Substitutions in a nanobody designed against an anticodon-binding domain-containing protein

Target, an anticodon-binding domain-containing protein from the Parcubacteria group: MGSYGIGIGRLMGTIVELFADDKGLIWPESVAPFKLHIIELPSNKIEVKKMAEKIYKKVGEANVLYDDRDLRAGEKFADADLLGVPIQIIVSEKNIDSGKLELKNRKTGETKMISESEIDNLF

Starting nanobody (VHH), numbered sequentially along the chain: QVQLVESGGGLVQAGGSLRLSCTASGYLDSNARRAWYRQAPGKERELVAAIARIGRIKYADSVKGRFTISRDNTKNTVSLQMDSLKPEDTAVYYCNAQELRLEPFEKVEFWGQGTQVTVSS

Computed backbone of the complex, before any changes:
Amino acid sequence: MGSYGIGIGRLMGTIVELFADDKGLIWPESVAPFKLHIIELPSNKIEVKKMAEKIYKKVGEANVLYDDRDLRAGEKFADADLLGVPIQIIVSEKNIDSGKLELKNRKTGETKMISESEIDNLF
Amino acid sequence: QVQLVESGGGLVQAGGSLRLSCTASGYLDSNARRAWYRQAPGKERELVAAIARIGRIKYADSVKGRFTISRDNTKNTVSLQMDSLKPEDTAVYYCNAQELRLEPFEKVEFWGQGTQVTVSS
Repeated sequence: MGSYGIGIGRLMGTIVELFADDKGLIWPESVAPFKLHIIELPSNKIEVKKMAEKIYKKVGEANVLYDDRDLRAGEKFADADLLGVPIQIIVSEKNIDSGKLELKNRKTGETKMISESEIDNLF
Repeated sequence: QVQLVESGGGLVQAGGSLRLSCTASGYLDSNARRAWYRQAPGKERELVAAIARIGRIKYADSVKGRFTISRDNTKNTVSLQMDSLKPEDTAVYYCNAQELRLEPFEKVEFWGQGTQVTVSS
């Protein structure tokens, strides 16, 4: 999570009382402040950062919370669950060579592997 | 079950205009991706225009400035205004809709049956 000047307290209203679990917020899609959370995992491969930036530009900065911080994966996952954007994309060294991205449903934890070419059809 | 029904195709002289319409019957999320594809004889199906889930509009380079996609959410209808038509625009035009559903977590896609557009020289 980059420092965006938005704290959890500013999101505390009725949404927190209705939509949360033990890990944090779960925004309903219709009122979520972002449509997508991009989680760029740490990697020495520049392709990981290039892919994350490509998705960020393609979907549009106003719609996306982009986590490009130099932090461990677990810290980024914990922050993503805390902030509760309903759809997460994980960009990782593990999947970059196959052109795959991990799409995650924040509420259920269910994941799907998608290709980069599917981004235009999904967002 | 969602069905997409296209209308508005036909025969038109080069330089003319047509307006395609596609209405969804059944439940389709109002923010679903809506698109028009076309397939000319002997060619692969290609994207013509799309309105993304986030509202961003994209056009194929070959139709920019001539075609306009629009959406009417009250009627669950997407339209394609086609101006300055060329013989190269002759094709079957297909309406497409896609949703990312969260529960269950899956992509779903729907296609119309297609409508013929023929542009005579």

All structures were modeled, and every effect on binding is a prediction rather than a measurement.

1. Ala52→Phe, in CDR2, lowered predicted affinity relative to the starting design. Alanine had only grazed Phe123, the last residue of the target chain, whereas the new ring packed against both Phe123 and target Asp120. The added contact brought no benefit, suggesting that the site had little room for a bulky group. The starting design remained the parent.

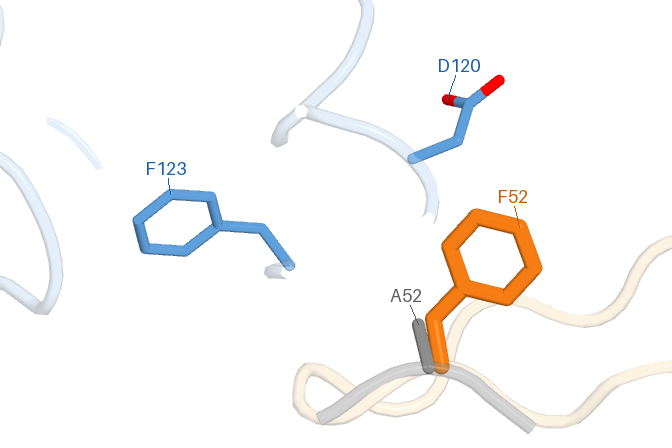
Ala52→Phe beside target Asp120 and Phe123, with the old side chain in gray, the new one in orange and target residues in blue. These views use one predicted model apiece and draw its polar contacts as dashes; the text goes by what most predictions agree on, which may be fewer bonds.

2. Leu102→Phe, in CDR3, produced a large predicted loss and was discarded. Leucine had rested against target Glu29 and Ile87 while its backbone hydrogen-bonded to target Asn105. The variant could not be placed reliably on the target, so its contacts are unknown; a rigid ring may not have fitted the space that leucine occupied.

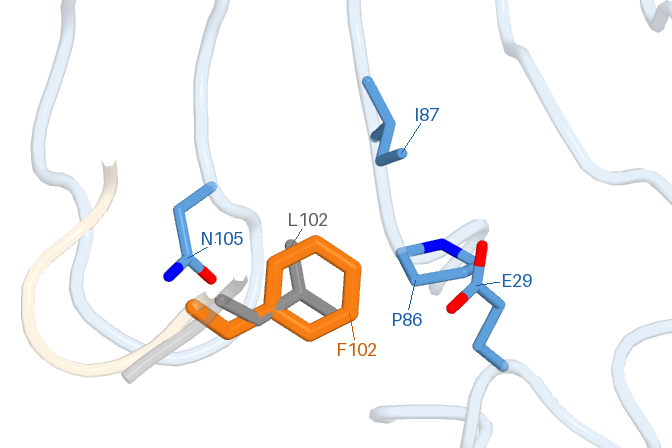
Ala-free view of Leu102→Phe with target Glu29, Pro86, Ile87 and Asn105.

3. Ile54→Val, in CDR2, was predicted to be beneficial, and the variant became the parent. Isoleucine had packed against target Val59, Asn63 and Phe123. Valine, shorter by one carbon, lost Val59 but kept the others and formed a main-chain hydrogen bond with Phe123. The smaller side chain may have let the loop settle more closely, outweighing a new approach between the like charges of binder Asp29 and target Glu29.

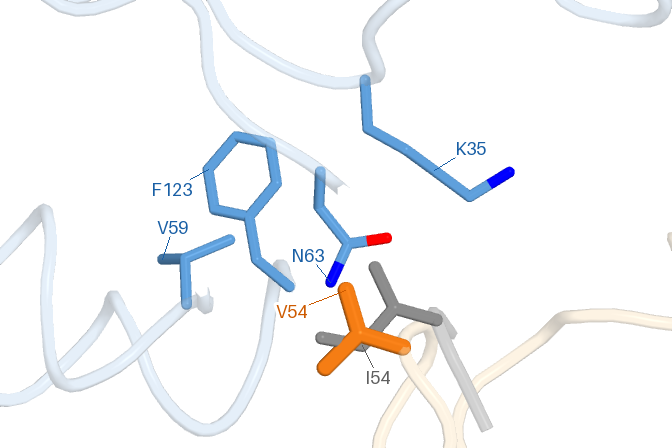
Ile54→Val among target Lys35, Val59, Asn63 and Phe123.

4. Phe105→Leu, in CDR3, outperformed the parent in silico and was carried forward. Phenylalanine had lain across target strand residues Leu103, Lys104, Asn105, Glu110, Thr111 and Lys112. Leucine kept all but Asn105, and its backbone hydrogen bond moved from Lys112 to Glu110. Elsewhere, binder Asn31 gained a hydrogen bond to target Glu29, binder Arg33 gained one to the target Asn121 backbone, and the like-charge approach disappeared. A smaller aliphatic group may have seated the whole nanobody better, although some other contacts were lost.

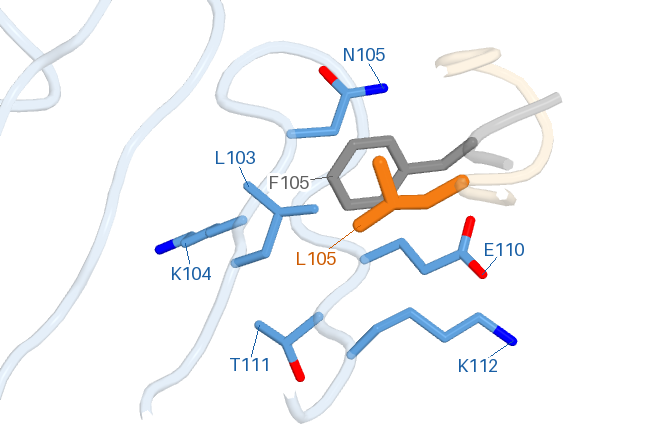
Phe105→Leu against target Leu103, Lys104, Asn105, Glu110, Thr111 and Lys112.

5. Asn31→Leu, in CDR1, left predicted affinity essentially unchanged, and the parent was kept. The hydrogen bond to target Glu29 gave way to packing against the same residue, and binder Asp29 again came near that carboxylate. The hydrogen bond therefore appeared to be replaceable.

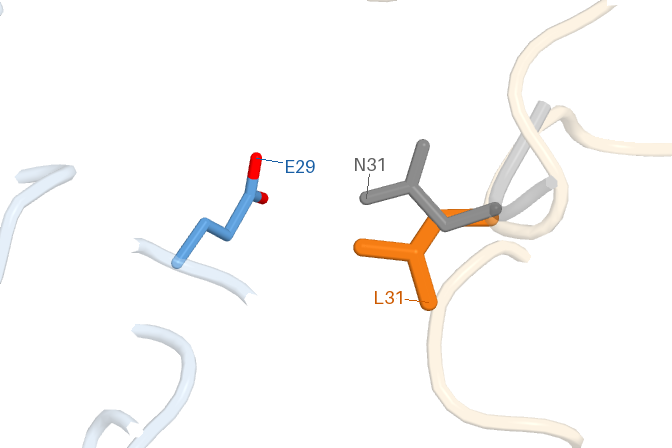
Asn31→Leu next to target Glu29.

6. Ala52→Gly gave a predicted gain and joined Val54 and Leu105 in the parent. Alanine had by this stage packed against target Phe123, whereas glycine only brushed Leu122 and Phe123. Binder Arg56 exchanged a hydrogen bond to the Phe123 backbone for packing against that residue. Together with variant 1, this suggested that position 52 served best by leaving room for the end of the target chain, although glycine's backbone freedom may also have helped.

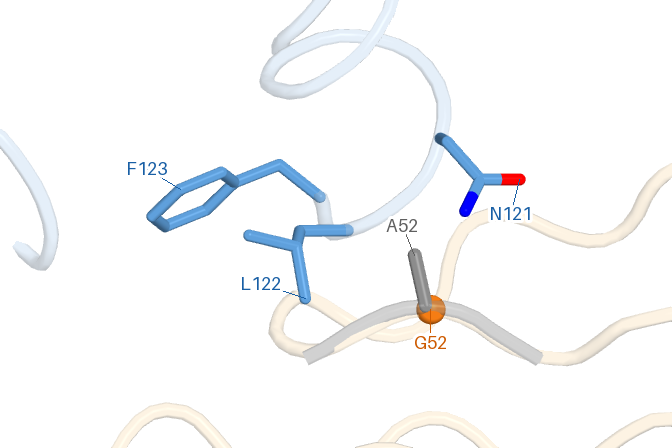
Ala52→Gly near target Asn121, Leu122 and Phe123.

7. Gln98→His, in CDR3, underperformed in silico and was not retained. Glutamine had hydrogen-bonded to target Asn121; histidine packed against it and bonded to its backbone instead. Binder Arg33 shifted its backbone partner from Asn121 to Asp120, and binder Val54 lost contact with target Asn63 and Phe123. The ring may have displaced Arg33 where the flexible amide had fitted alongside it.

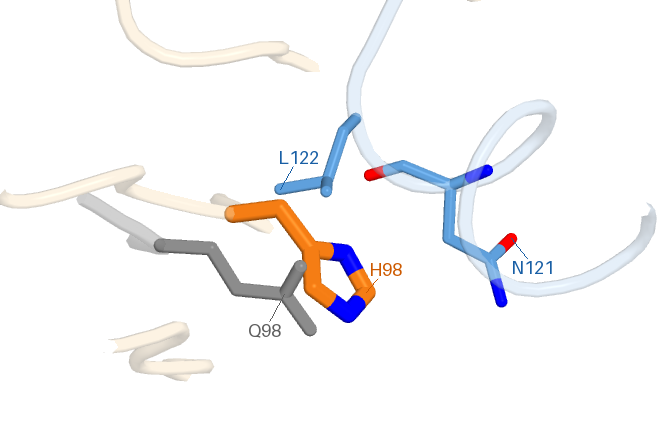
Gln98→His beside target Asn121 and Leu122.

8. With Arg53→Phe, in CDR2, predicted affinity was lower, so arginine stayed. Phenylalanine preserved the packing against target Phe123 and the main-chain hydrogen bond to Leu122, and it added contact with Lys35. It could not replace the salt bridge to target Glu29, however, and neighboring Val54 lost target Lys35 and Asn63. Arginine probably suited the site because it offered both an aliphatic stem and a positive charge.

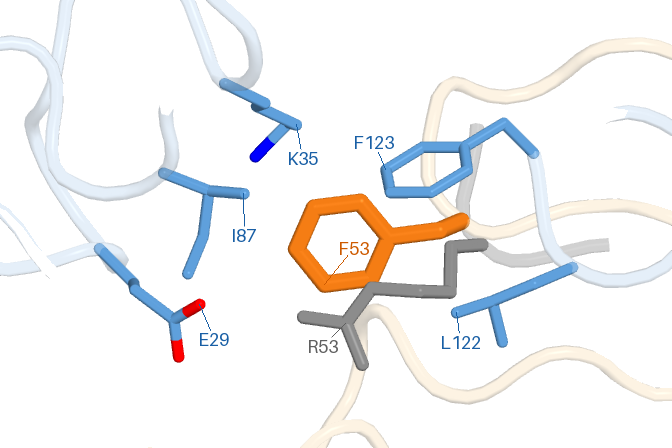
Arg53→Phe with target Glu29, Lys35, Ile87, Leu122 and Phe123.

9. Arg33→Gly, in CDR1, was predicted to be strongly deleterious and was dropped. Arginine had packed against target Asn121 and hydrogen-bonded to both its side chain and its backbone. Glycine made no lasting contact, and binder Arg56 also came away from target Phe123. The long hydrogen-bond donor thus appeared to be a main anchor on the target's last helix.

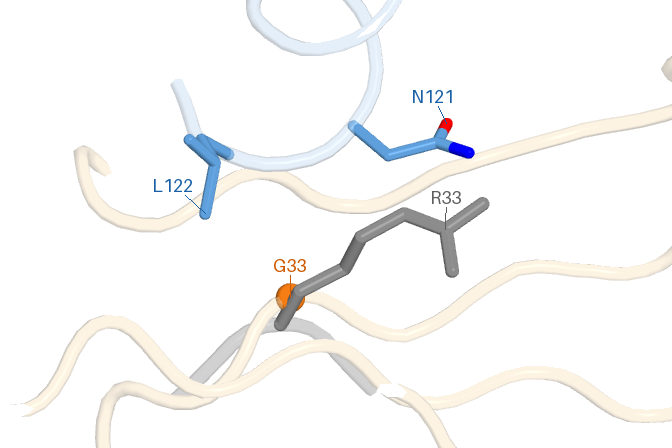
Arg33→Gly opposite target Asn121 and Leu122.

10. Binder Lys58→Leu, in CDR2, sharply reduced predicted affinity, and the parent stood. Lysine had formed a salt bridge with target Asp120 and a hydrogen bond to its backbone. Leucine, shorter and uncharged, did not engage the target steadily. Binder Arg56 also lost its own salt bridge to Asp120, suggesting that the two basic residues held this acidic site together.

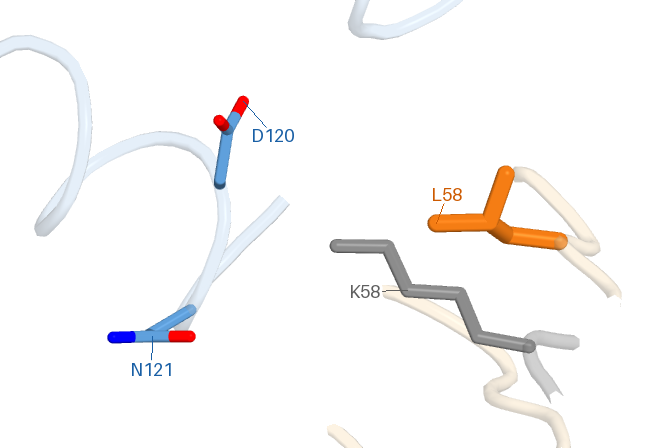
Binder Lys58→Leu near target Asp120 and Asn121.

11. Leu100→Gln, in CDR3, incurred a large predicted loss and was set aside. Leucine had packed against the hydrophobic target strand residues Ile87 and Leu103. Glutamine kept Leu103 but traded Ile87 for Leu122, while binder Lys107 lost its packing against Leu122. A polar amide was probably a poor match for this nonpolar patch.

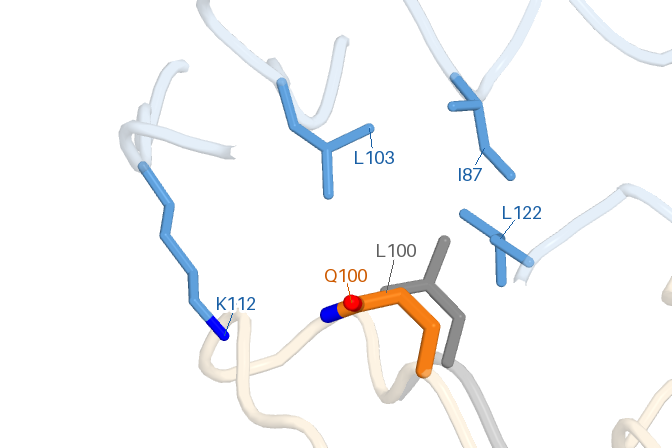
Leu100→Gln among target Ile87, Leu103, Lys112 and Leu122.

12. Leu105→Val was predicted to be neutral, and leucine was retained. Valine gave up target Lys104 and Thr111 but kept Leu103, Glu110, Lys112 and the backbone hydrogen bond to Glu110. Binder Leu100 gained contact with target Phe123. Taken with variant 4, this suggested that a modest aliphatic side chain sufficed and that broader coverage of the strands added little.

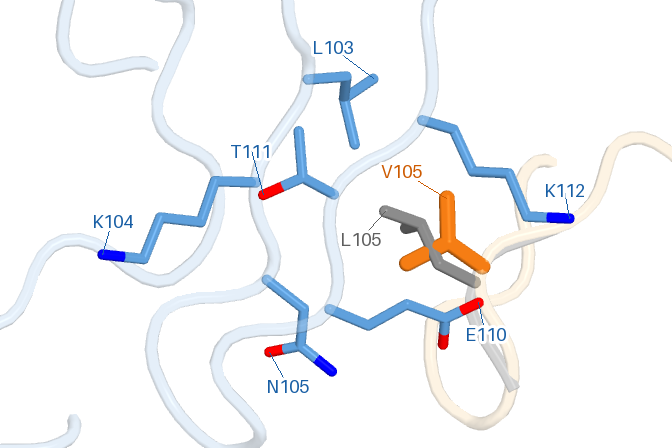
Leu105→Val against target Leu103, Lys104, Asn105, Glu110, Thr111 and Lys112.

13. Glu106→Arg, in CDR3, made no appreciable difference to predicted affinity and was not adopted. Glutamate had been in only marginal contact with target Lys112, and arginine found no stable partner. Tolerance of a charge reversal was consistent with a side chain lying largely outside the interface.

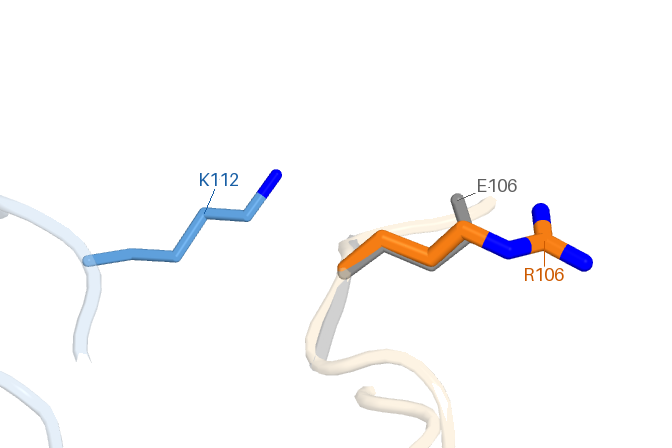
Glu106→Arg near target Lys112.

14. Leu100→Phe fell far below the parent in silico and was discarded. Like glutamine, phenylalanine contacted target Leu103 and Leu122 but lost Ile87. The salt bridge from binder Lys107 to target Glu118 also disappeared, as did the hydrogen bond from binder Lys58 to the target Asp120 backbone. Hydrophobicity alone was apparently insufficient, and the patch seemed to require leucine's size and branched shape as well.

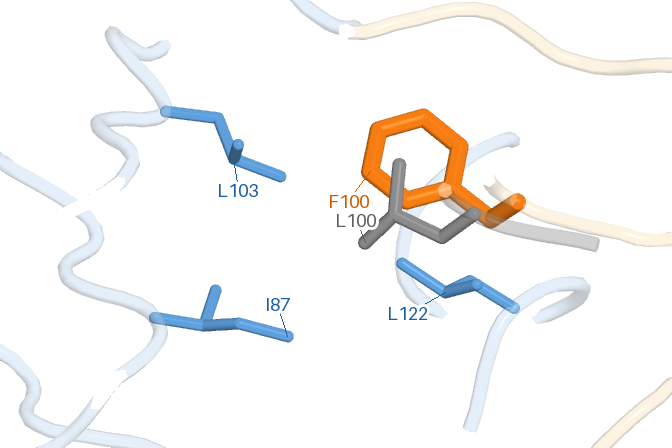
Leu100→Phe among target Ile87, Leu103 and Leu122.

15. Val54→Phe resulted in a predicted loss, leaving valine in place. In the current parent, valine touched target Lys35, Val59, Asn63 and Phe123; the ring kept these and added Leu36. Binder Arg56, however, lost its packing against target Lys58 and Val59 and its hydrogen bond to that lysine's backbone. Bulk at position 54 may have pushed this neighbor off the helix, in keeping with the preference for valine over isoleucine.

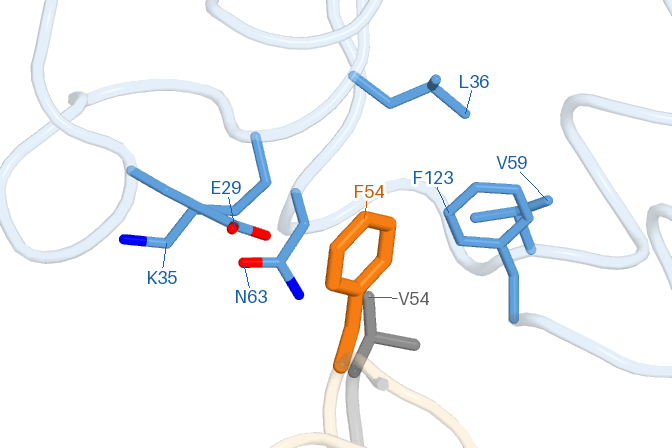
Val54→Phe with target Glu29, Lys35, Leu36, Val59, Asn63 and Phe123.

16. For Pro104→Tyr, in CDR3, predicted affinity was much lower, and proline was kept. Proline had made only glancing contact with target Glu110, and modeling gave no dependable bound arrangement for the variant. The contacts did not explain the loss, which could have reflected either tyrosine's bulk or the removal of proline's backbone constraint.

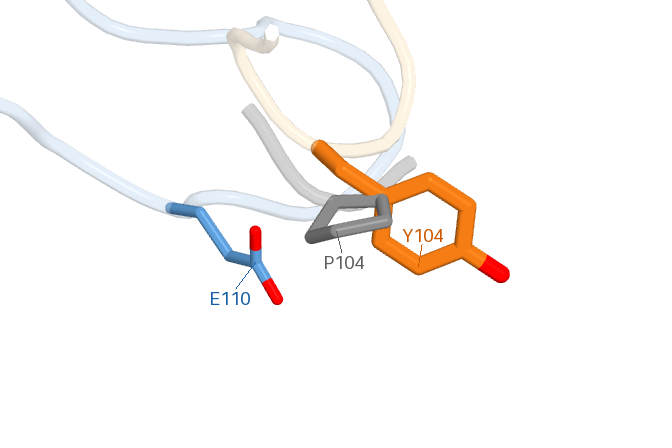
Pro104→Tyr near target Glu110.

17. Arg56→Trp, in CDR2, was predicted to be highly deleterious and was not carried forward. Arginine had spanned two target helices, packing against Lys58, Val59 and nearby Phe123, hydrogen-bonding to the backbones of Lys58 and Asp120, and forming a salt bridge with Asp120. Tryptophan packed against Asp120 and Phe123 and bonded to the Phe123 backbone, but lost the salt bridge and the helix bearing Val59. Binder Arg33, Arg53 and Lys58 also lost hydrogen bonds to the target backbone. The indole apparently lacked the reach and charge needed to bridge these surfaces.

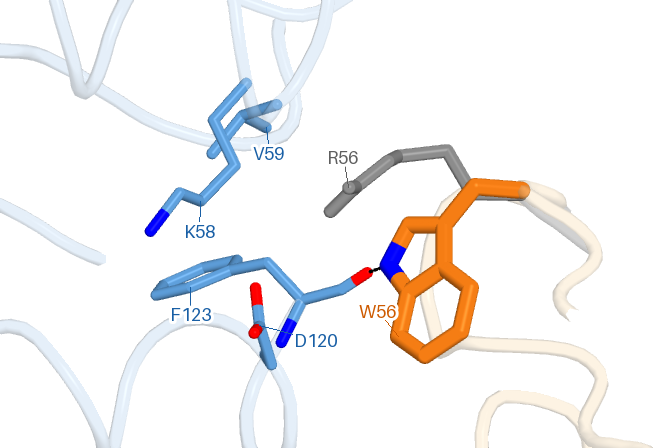
Arg56→Trp with target Lys58, Val59, Asp120 and Phe123.

18. Pro104→Ser led to a large predicted loss and was not retained. Serine, like proline, scarcely reached target Glu110, so the local contacts offered no explanation. Farther away, binder Val54 lost packing against target Lys35 and Asn63, and binder Arg56 lost Phe123. Because both a small and a large replacement fared badly, proline probably acted by holding CDR3 in shape.

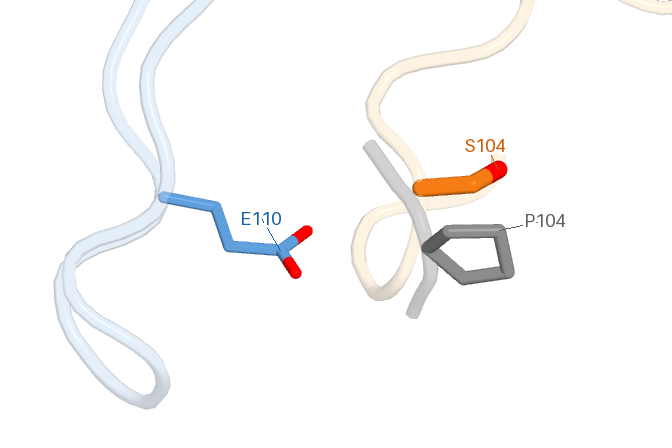
Pro104→Ser near target Glu110.

The best design was variant 6, which carried Ala52→Gly + Ile54→Val + Phe105→Leu. Its interface was modeled with confidence, and its predicted affinity was much higher than that of the starting design.

Final sequence: QVQLVESGGGLVQAGGSLRLSCTASGYLDSNARRAWYRQAPGKERELVAAIGRVGRIKYADSVKGRFTISRDNTKNTVSLQMDSLKPEDTAVYYCNAQELRLEPLEKVEFWGQGTQVTVSS

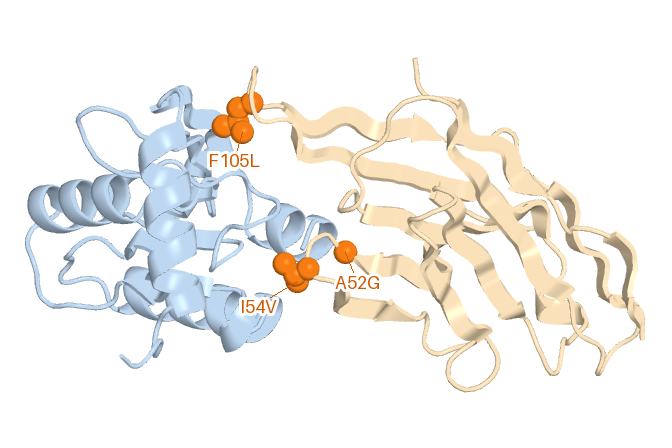
The whole final complex, with the target in pale blue, the binder in pale orange and the side chains that differ from the start as orange spheres.

Overall, the predictions favored long, basic side chains around the end of the target chain: binder Arg33 at target Asn121, binder Arg56 and Lys58 at target Asp120, and binder Arg53 between target Glu29 and Phe123. Glutamine was preferred to histidine at binder position 98, also facing Asn121. On the target strands, the models favored leucine at binder positions 100 and 102, against Ile87, and leucine or valine at 105, with Pro104 probably maintaining the loop. The salt bridges from binder Glu103 to target Lys107 and from binder Lys107 to target Glu118 were not tested by substitution.

Near target Phe123, the predictions favored small residues, glycine at binder position 52 and valine at 54, while positions 31 and 106 tolerated the changes tried. They argued against removing the basic anchors, making position 100 polar or replacing Pro104. They also argued against added aromatic bulk: every aromatic side chain introduced lowered predicted affinity, even where it made additional contacts.